# Designing an antibody Fv against Bacillus YojE

The target is YojE from Bacillus, or possibly one domain of it: MADELELFQAYKTLWKNRTMEGEGREALHQAVDDELNDLGTHPRLRKTKHEKYYQSIRRIVNSQLESEMKLKLIECHTERLELLTNEESRE

The starting binder is an antibody Fv: VH: QVQLVQSGAEVKKPGASVKVSCKAFGYTFIYHAIHWVRQAPGQGLEWVGWIDPYNGNTNYAQKFQGRVTMTRDTSISTAYMELSRLRSDDTAVYYCAREHQSIKGFNIWGQGTMVTVSS VL: DIQMTQSPSSVSASVGDRVTIACRASESISLALNWYQQRPGKAPQLLIYAASNLRSGVPSRFSGSGSGTDFTLTINSLQPEDFATYYCQQAYLDPDTFGGGTKLEIK

This is the structural model for those sequences.
């Protein structure tokens, strides 16, 4: 619980001028899913979820976060990418 | 299963309006744009416009600007297209289609809604 | 608007034949060209996206090629279910424009 709150707060620090609602694991998962689906971008210009994953990993690696927090965020993005990819393959 | 299910056929008089619904099943509605494409009898495909279900933003073909309104209700995963001031040359099958964000193709189509405009 | 010119408008062919359909854009659309199949009375179905990528589940007898302004759909060894109308579509700029269609009929 405390770790999950800290993880979402750490995720939020990766962004400028972004408002993200909710807290905890569900809010983090929603935010990462929205990022990987590129929902803030015009539909015609959206990148693939794999391209967004690469960008997200680079953002985390280049951040000022502690190494343990970076690893947890990378693991989260990887897990969400796998879930989203599996959902798409069932289509 | 992934599908788009449209409302039933409509018969309208010139000058009236029609509103066609398009309900999405089996995927996350806000992840993909919904396009509307029509096909007059014996004719090819004509793009009407699109809506981004995430934020409600739209873009319409200039031919329909001022007569078409596209909306959505994310709580029921449904997109709508309303066409006003109908005329006989609006008679067509109207399709909704999902543009997959990664491949940029219309990979899921509704079954089509026949709109007939006649006196 | 980007005009899409499709040729021929119709083709008569036999099962087992090889058929080629051309699509030309009025200006470069890079690789942003999709192909659709429409059987009579049915909605269109995506066959090929980004000029040459087959949608999952589309038979390997279908192939697409081209870039820029000139694109080709090829069907090798026609099957009975391939007799339909085919449309190209550019996905480069709004408005998304379609070619006029190519009706593929049994000879």
């Amino acid at each position: 619980m405390a770790d999950e709150l800290e993880l979402f707060q750490a995720y939020k620090t990766l962004w400028k001028n972004r408002t993200m609602e909710g807290e905890g694991r569900e809010a983090l998962h929603q935010a990462v899913d929205d990022e990987l689906n590129d929902l803030g971008t015009h539909p015609r210009l959206r990148k693939t979820k794999h391209e967004k994953y690469y960008q997200s990993i680079r953002r985390i690696v280049n951040s000022q976060l502690e190494s343990e927090m970076k690893l947890k965020l990378i693991e989260c993005h990887t897990e969400r990418l796998e879930l989203l990819t599996n959902e798409e393959s069932r289509e | 299963q992934v599908q788009l299910v449209q409302s039933g056929a409509e018969v309208k008089k010139p000058g009236a309006s029609v509103k066609v619904s398009c309900k999405a099943f089996g995927y996350t509605f806000i992840y993909h744009a919904i396009h509307w494409v029509r096909q007059a009898p014996g004719q090819g495909l004509e793009w009407v416009g699109w809506i981004d279900p995430y934020n409600g933003n739209t873009n319409y073909a200039q031919k329909f600007q001022g007569r078409v309104t596209m909306t959505r209700d994310t709580s029921i995963s449904t997109a709508y297209m309303e066409l006003s001031r109908l005329r006989s040359d609006d008679t067509a099958v109207y399709y909704c289609a999902r543009e997959h964000q990664s491949i940029k193709g219309f990979n899921i189509w509704g079954q089509g809604t026949m709109v007939t405009v006649s006196s | 608007d980007i005009q899409m010119t499709q040729s021929p408008s119709s083709v008569s062919a036999s099962v087992g034949d090889r058929v080629t359909i051309a699509c030309r854009a009025s200006e470069s659309i890079s690789l942003a060209l999709n192909w659709y199949q429409q059987r009579p009375g049915k909605a269109p179905q995506l066959l090929i996206y980004a000029a040459s990528n087959l949608r999952s589940g589309v038979p390997s007898r279908f192939s697409g090629s081209g870039s820029g302004t000139d694109f080709t759909l090829t069907i090798n060894s026609l099957q009975p279910e391939d007799f339909a109308t085919y449309y190209c579509q550019q996905a480069y700029l709004d408005p998304d424009t379609f070619g006029g269609g190519t009706k593929l009929e049994i000879k």

The site on YojE centers on a loop containing L39, G40, H42, P43, R44, L45 and R46, which mixes nonpolar surface with positive charge. Around it lie the target's helical residues D33, D34, N37, L84, E87 and E88, and its terminal E91.

All structures and outcomes here come from computation, and none has been measured in an experiment. Residues are numbered sequentially along each chain. Each step is compared with the working design, the best so far, and only mutations that improve on it are carried forward.

## 1. Heavy-chain D52T

How does binding shift, if at all, with heavy-chain D52T? It is predicted to shift downward.

In CDR-H2, D52 rests against target P43 and forms a salt bridge with target R46. Threonine is similar in size but uncharged, so the loss of that pairing is a likely cause. The variant cannot be placed reliably on the target, which leaves its new contacts unknown.

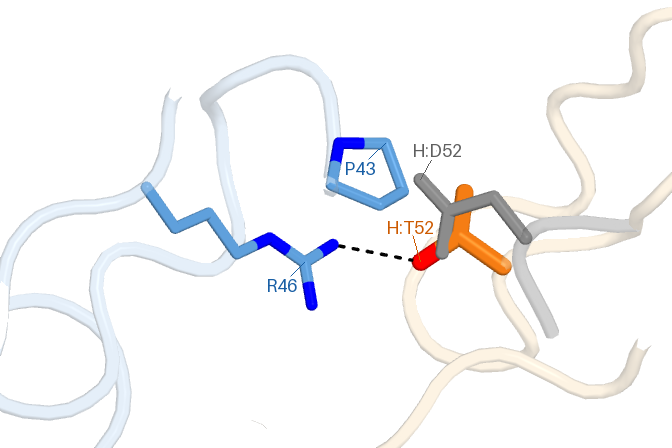
Heavy-chain D52T is shown with the old side chain in gray, the new one in orange, and target P43 and R46 in blue. Each close-up shows one of several predicted models, with close polar atoms joined by dashes; the discussion ignores those that don't recur across predictions.

## 2. Heavy-chain D52W

Is it true that heavy-chain D52W would alter recognition of the target? Yes, predicted recognition is severely impaired.

No dependable binding geometry emerges. Tryptophan also gives up the charge that pairs with target R46, and its large ring may crowd target P43, which could explain why it costs more than threonine.

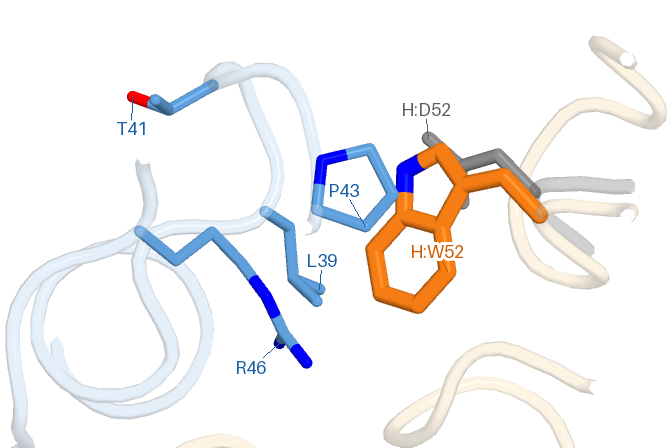
Heavy-chain D52W is shown with target L39, T41, P43 and R46.

## 3. Heavy-chain H35Q + Y54V

Could you tell me what heavy-chain H35Q + Y54V does to affinity? Predicted affinity drops sharply.

H35 in CDR-H1 only grazes target R44, while Y54 in CDR-H2 lies against target L39. Valine may be too short to cover that leucine as an aromatic ring does. However, the variant's placement is uncertain, and the loss cannot be assigned to either mutation alone.

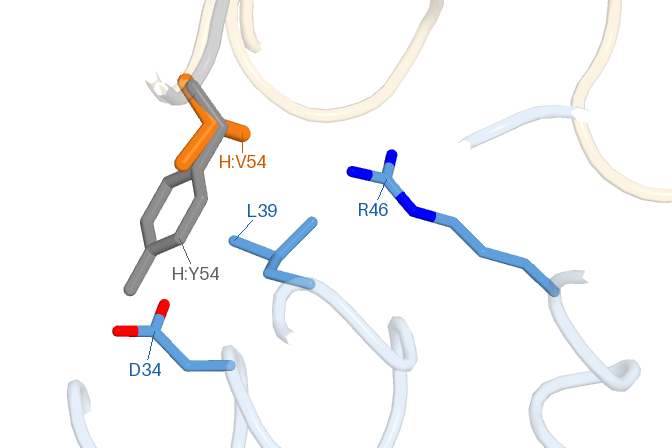
Heavy-chain Y54V is shown with target D34, L39 and R46.

## 4. Heavy-chain Y31R

Does heavy-chain Y31R affect how the antibody binds? It seems to: modelled binding weakens.

Y31 in CDR-H1 nestles against target N37, L39 and L84. A flat ring suits this partly nonpolar patch, and a flexible, charged arginine probably fits the two leucines less well. The model does not settle where the arginine goes.

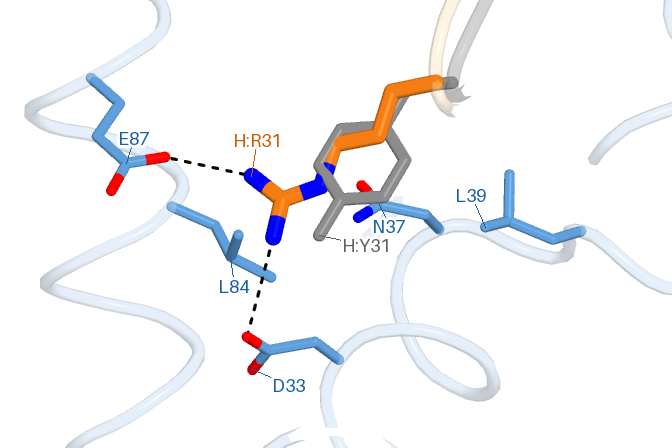
Heavy-chain Y31R is shown with target D33, N37, L39, L84 and E87.

## 5. Heavy-chain Y54F

How does heavy-chain Y54F change binding? It erodes predicted binding.

Phenylalanine keeps the ring that meets target L39 and lacks only the hydroxyl. This suggests that the hydroxyl matters, although Y54 shows no steady hydrogen bond to the target. With no reliable structure for the variant, the contacts leave the loss unexplained.

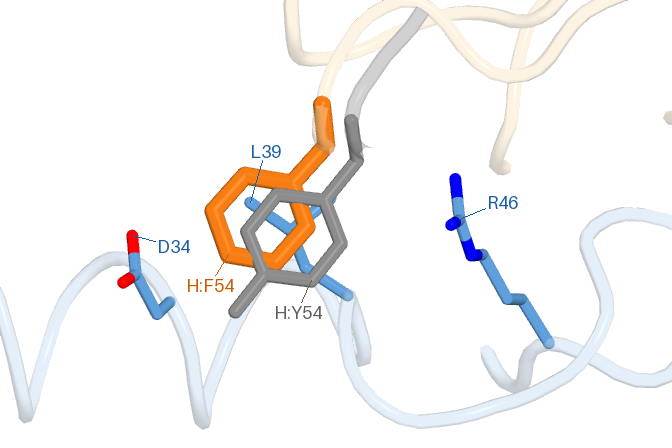
Heavy-chain Y54F is shown with target D34, L39 and R46.

## 6. Heavy-chain N107D

Which way, if either, does binding move with heavy-chain N107D? Computed binding moves downward.

N107 in CDR-H3 makes only glancing contact with target E91. Aspartate has nearly the same shape but would put a negative charge near that glutamate. Repulsion is a reasonable inference, though the resulting complex is too uncertain to confirm it.

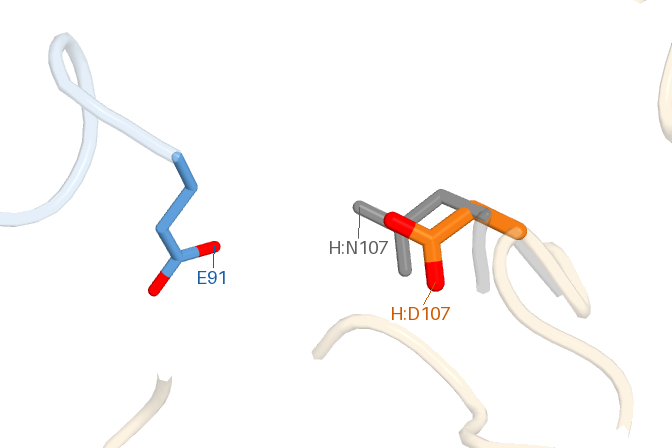
Heavy-chain N107D is shown with target E91.

## 7. Heavy-chain R98H + K104E

Heavy-chain R98H + K104E would change recognition of YojE: true or false? True, recognition is expected to suffer greatly.

Both positions are in CDR-H3. R98 forms a salt bridge with target E91, and K104 donates hydrogen bonds to the backbone of target P43 and R46. Histidine is shorter than arginine and mostly neutral, while glutamate cannot donate those bonds. Either change could hurt, and no trustworthy arrangement emerges to help separate them.

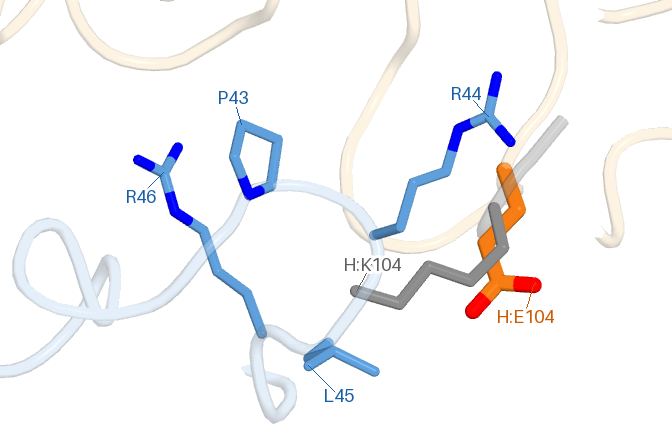
Heavy-chain K104E is shown with target P43, R44, L45 and R46.

## 8. Heavy-chain E99D + light-chain Y92K

Could you tell me what heavy-chain E99D + light-chain Y92K does to affinity? Predicted affinity improves, and both mutations enter the working design.

E99 in CDR-H3 forms a salt bridge with target R44, whereas the shorter D99 has no steady target contact at this stage. In CDR-L3, Y92 and its replacement K92 each just brush that arginine. These contacts do not explain the gain, and neither mutation can be credited alone.

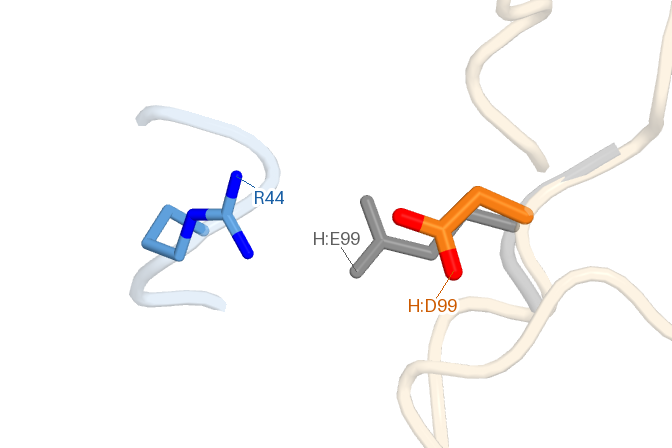
Heavy-chain E99D is shown with target R44.

## 9. Heavy-chain S102R

Does heavy-chain S102R affect binding? It doesn't appear to: the prediction is about the same, so serine stays.

S102 in CDR-H3 lightly touches target T48, K49 and E88. Arginine forms a salt bridge with that glutamate, and heavy-chain Q101 trades a hydrogen bond to the target K47 backbone for one to target R46. Meanwhile, heavy-chain T28 loses its hydrogen bond to target E87, and light-chain D94 loses a salt bridge with target R44. The gains and losses may cancel.

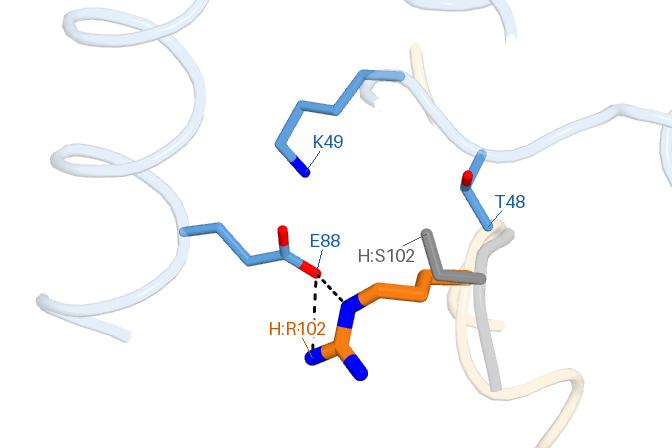
Heavy-chain S102R is shown with target T48, K49 and E88.

## 10. Light-chain D94F

Briefly, what does light-chain D94F do to binding? It leaves predicted binding roughly as is, and is not kept.

In the working design, D94 in CDR-L3 pairs with the charge of target R44. Phenylalanine instead lies against target H42 and R44. Heavy-chain K104 also settles against that arginine, and heavy-chain Q101 makes the same trade as in step 9. Added packing seems to compensate for the missing salt bridge.

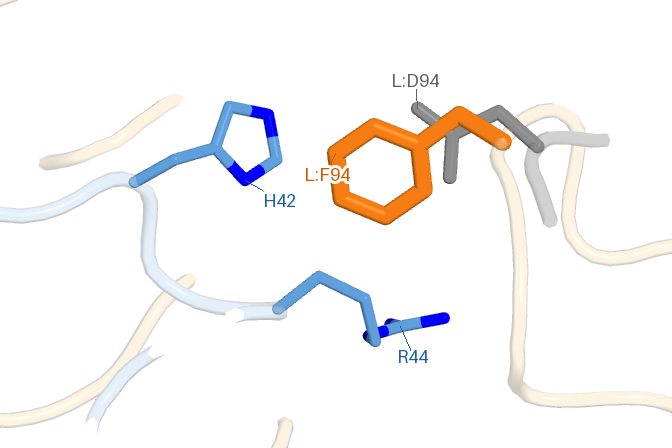
Light-chain D94F is shown with target H42 and R44.

## 11. Heavy-chain Y54M

How does binding shift, if at all, with heavy-chain Y54M? It is predicted to shift far downward.

Methionine could in principle offer target L39 a nonpolar partner, but the variant has no well-defined fit. It loses more than phenylalanine did in step 5, suggesting that tyrosine's rigid ring contributes along with its hydroxyl.

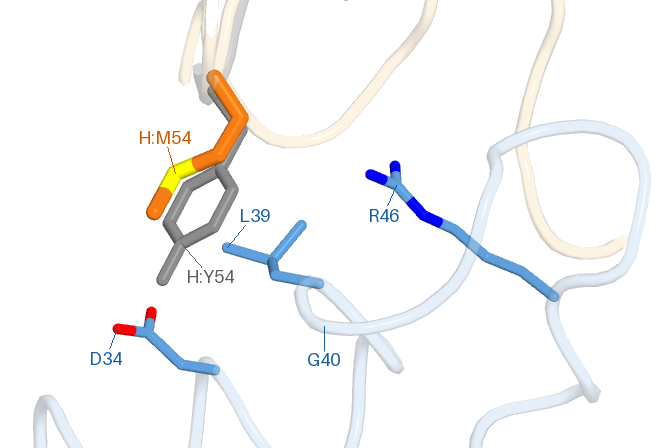
Heavy-chain Y54M is shown with target D34, L39, G40 and R46.

## 12. Light-chain I29V

Is it true that light-chain I29V would alter recognition of the target? No, modelled recognition stays about steady, and isoleucine is retained.

Neither residue makes lasting contact with YojE from this CDR-L1 position. Removing one carbon while keeping a branched, nonpolar side chain probably disturbs little.

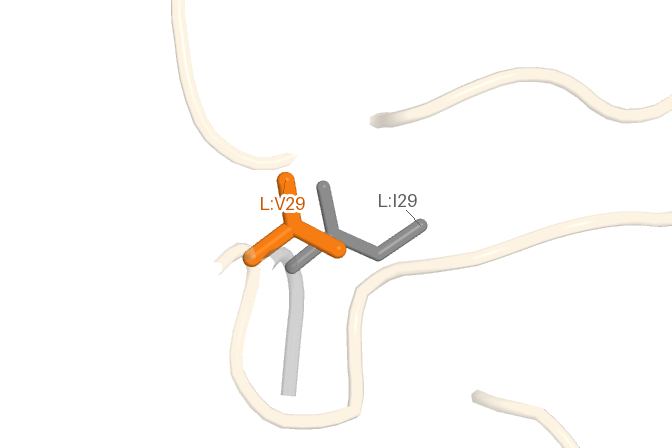
Light-chain I29V is shown, with no target residue near enough to draw.

## 13. Heavy-chain Q101S

Can you say how affinity responds to heavy-chain Q101S? Computed affinity improves, and the mutation joins the working design.

Q101 in CDR-H3 hydrogen-bonds to the backbone of target N37 and K47 and leans on target R46. Serine gives up those bonds and scarcely reaches the arginine. Elsewhere, heavy-chain K104 gains packing against target R44, while light-chain D94 loses its salt bridge to it. A smaller side chain may let the loop seat more comfortably, though the direct contacts alone do not account for the gain.

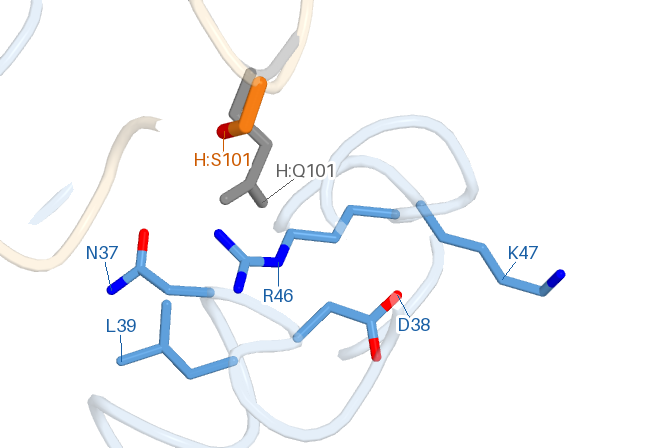
Heavy-chain Q101S is shown with target N37, D38, L39, R46 and K47.

## 14. Light-chain L33V

Does light-chain L33V make a difference to binding? It doesn't seem to: predicted binding is essentially unchanged, so leucine stays.

This CDR-L1 position has no persistent target contact before or after the mutation. The smaller nonpolar residue is apparently tolerated but brings no advantage.

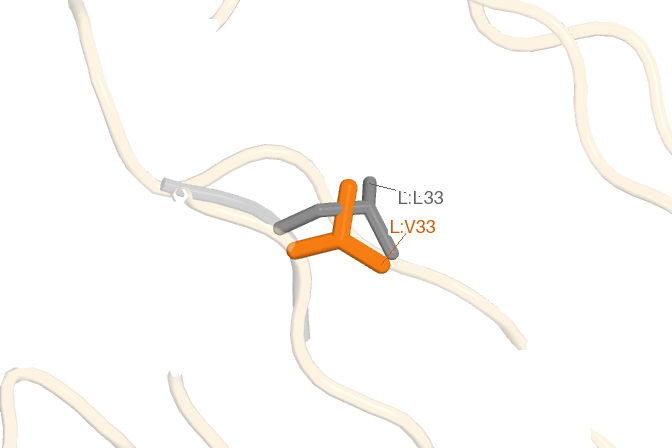
Light-chain L33V is shown, with no target residue near enough to draw.

## 15. Heavy-chain A33L

In short, how does heavy-chain A33L change binding? It erodes predicted binding severely.

A33 in CDR-H1 sits against target P43, and so does leucine. Around it, however, heavy-chain W50 loses its packing with target H42, and heavy-chain D52 its packing with target P43. Heavy-chain D99, which by now has a salt bridge to target R44 in the working design, loses it, although light-chain D94 regains its own. The extra bulk probably pushes the target loop out of a snug fit.

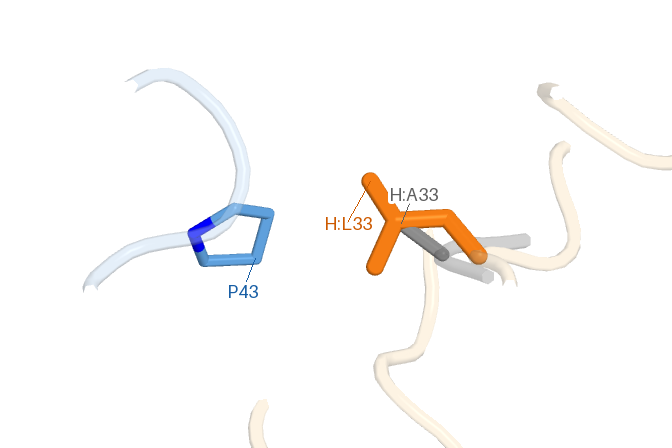
Heavy-chain A33L is shown with target P43.

## 16. Heavy-chain R98Y

Which way, if either, does binding move with heavy-chain R98Y? Modelled binding moves downward.

The salt bridge to target E91 gives way to a faint contact from tyrosine. Heavy-chain S102 gains a hydrogen bond to target E88, but heavy-chain K104 no longer rests on target R44. Changed on its own this time, position 98 appears to benefit from a positive charge facing the target's acidic end.

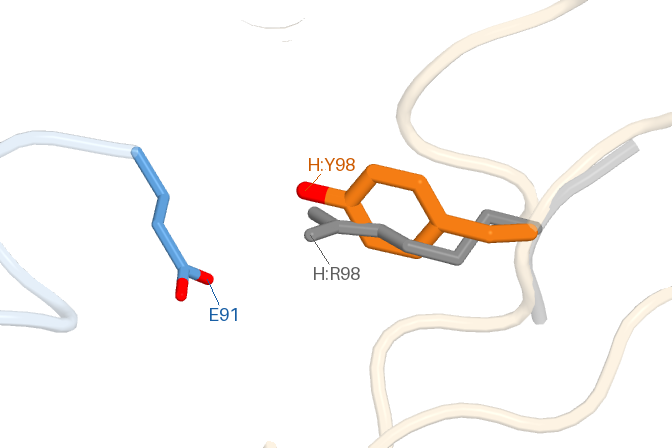
Heavy-chain R98Y is shown with target E91.

## 17. Heavy-chain Y27F + Y54T

Heavy-chain Y27F + Y54T would change recognition of YojE: true or false? True, predicted recognition is greatly impaired.

Position 27 in CDR-H1 skims target E91 with either ring, and T54 still meets target L39, so the contacts offer no clear explanation. Losing the tyrosine at 54 is a plausible cause given steps 5 and 11, but a contribution from Y27F cannot be excluded.

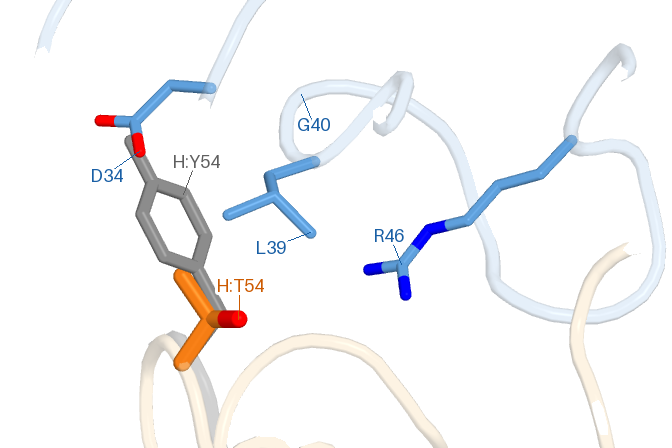
Heavy-chain Y54T is shown with target D34, L39, G40 and R46.

## 18. Light-chain P95T

Could you tell me what light-chain P95T does to affinity? Predicted affinity improves, and the mutation is kept.

Neither proline nor threonine holds a steady target contact from this CDR-L3 position, but its neighbors gain several. Light-chain L93 makes a backbone hydrogen bond to target R44 and nestles against target L45, while light-chain D94 hydrogen-bonds to target H42. Proline restricts the backbone, so replacing it may let the loop bend toward YojE.

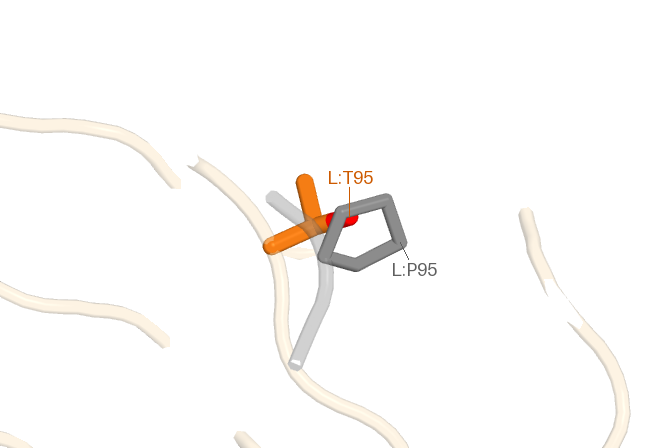
Light-chain P95T is shown, with no target residue near enough to draw.

## The final design and what YojE asks of a binder

The best design carries heavy-chain E99D + Q101S and light-chain Y92K + P95T. It is predicted to bind far better than the starting antibody, and its interface is modelled with confidence.

Its sequence is: VH: QVQLVQSGAEVKKPGASVKVSCKAFGYTFIYHAIHWVRQAPGQGLEWVGWIDPYNGNTNYAQKFQGRVTMTRDTSISTAYMELSRLRSDDTAVYYCARDHSSIKGFNIWGQGTMVTVSS VL: DIQMTQSPSSVSASVGDRVTIACRASESISLALNWYQQRPGKAPQLLIYAASNLRSGVPSRFSGSGSGTDFTLTINSLQPEDFATYYCQQAKLDTDTFGGGTKLEIK

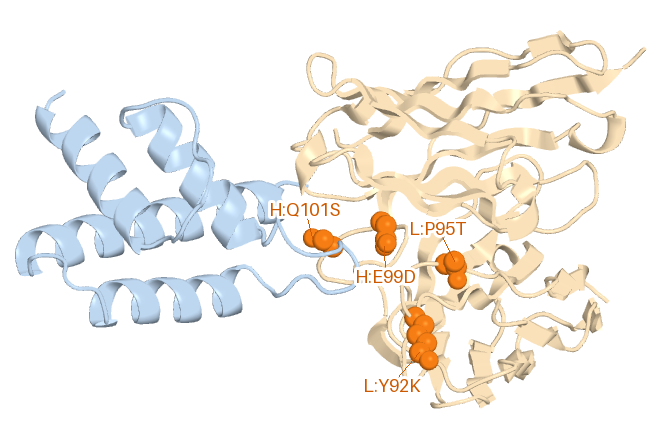
The whole final complex is shown with the target in pale blue, the binder in pale orange, and side chains that differ from the start as orange spheres.

The predictions favor charges matched to each part of the site. Acidic side chains meet the basic loop: heavy-chain D52 pairs with target R46, and heavy-chain D99 and light-chain D96 with target R44. On the acidic flank, heavy-chain R98 pairs with target E91, and heavy-chain H100 hydrogen-bonds to target E88. Heavy-chain K104 supplies a donor for the target R46 backbone.

They also favor aromatic rings over the nonpolar patches, with heavy-chain Y31 and Y54 against target L39 and heavy-chain W50 against target H42 and P43. Small residues are preferred at heavy-chain 33 and 101, where alanine and serine do better than the larger alternatives. Threonine is preferred to proline at light-chain 95, probably because it helps CDR-L3 reach target H42, R44 and L45.

In the heavy chain, the predictions argue against removing the charge at 52 or 98, replacing the tyrosine at 31 or 54, adding bulk at 33, and placing an acid at 107 or possibly 104. They favor a close fit of the whole interface around the target loop, even at the cost of an individual hydrogen bond.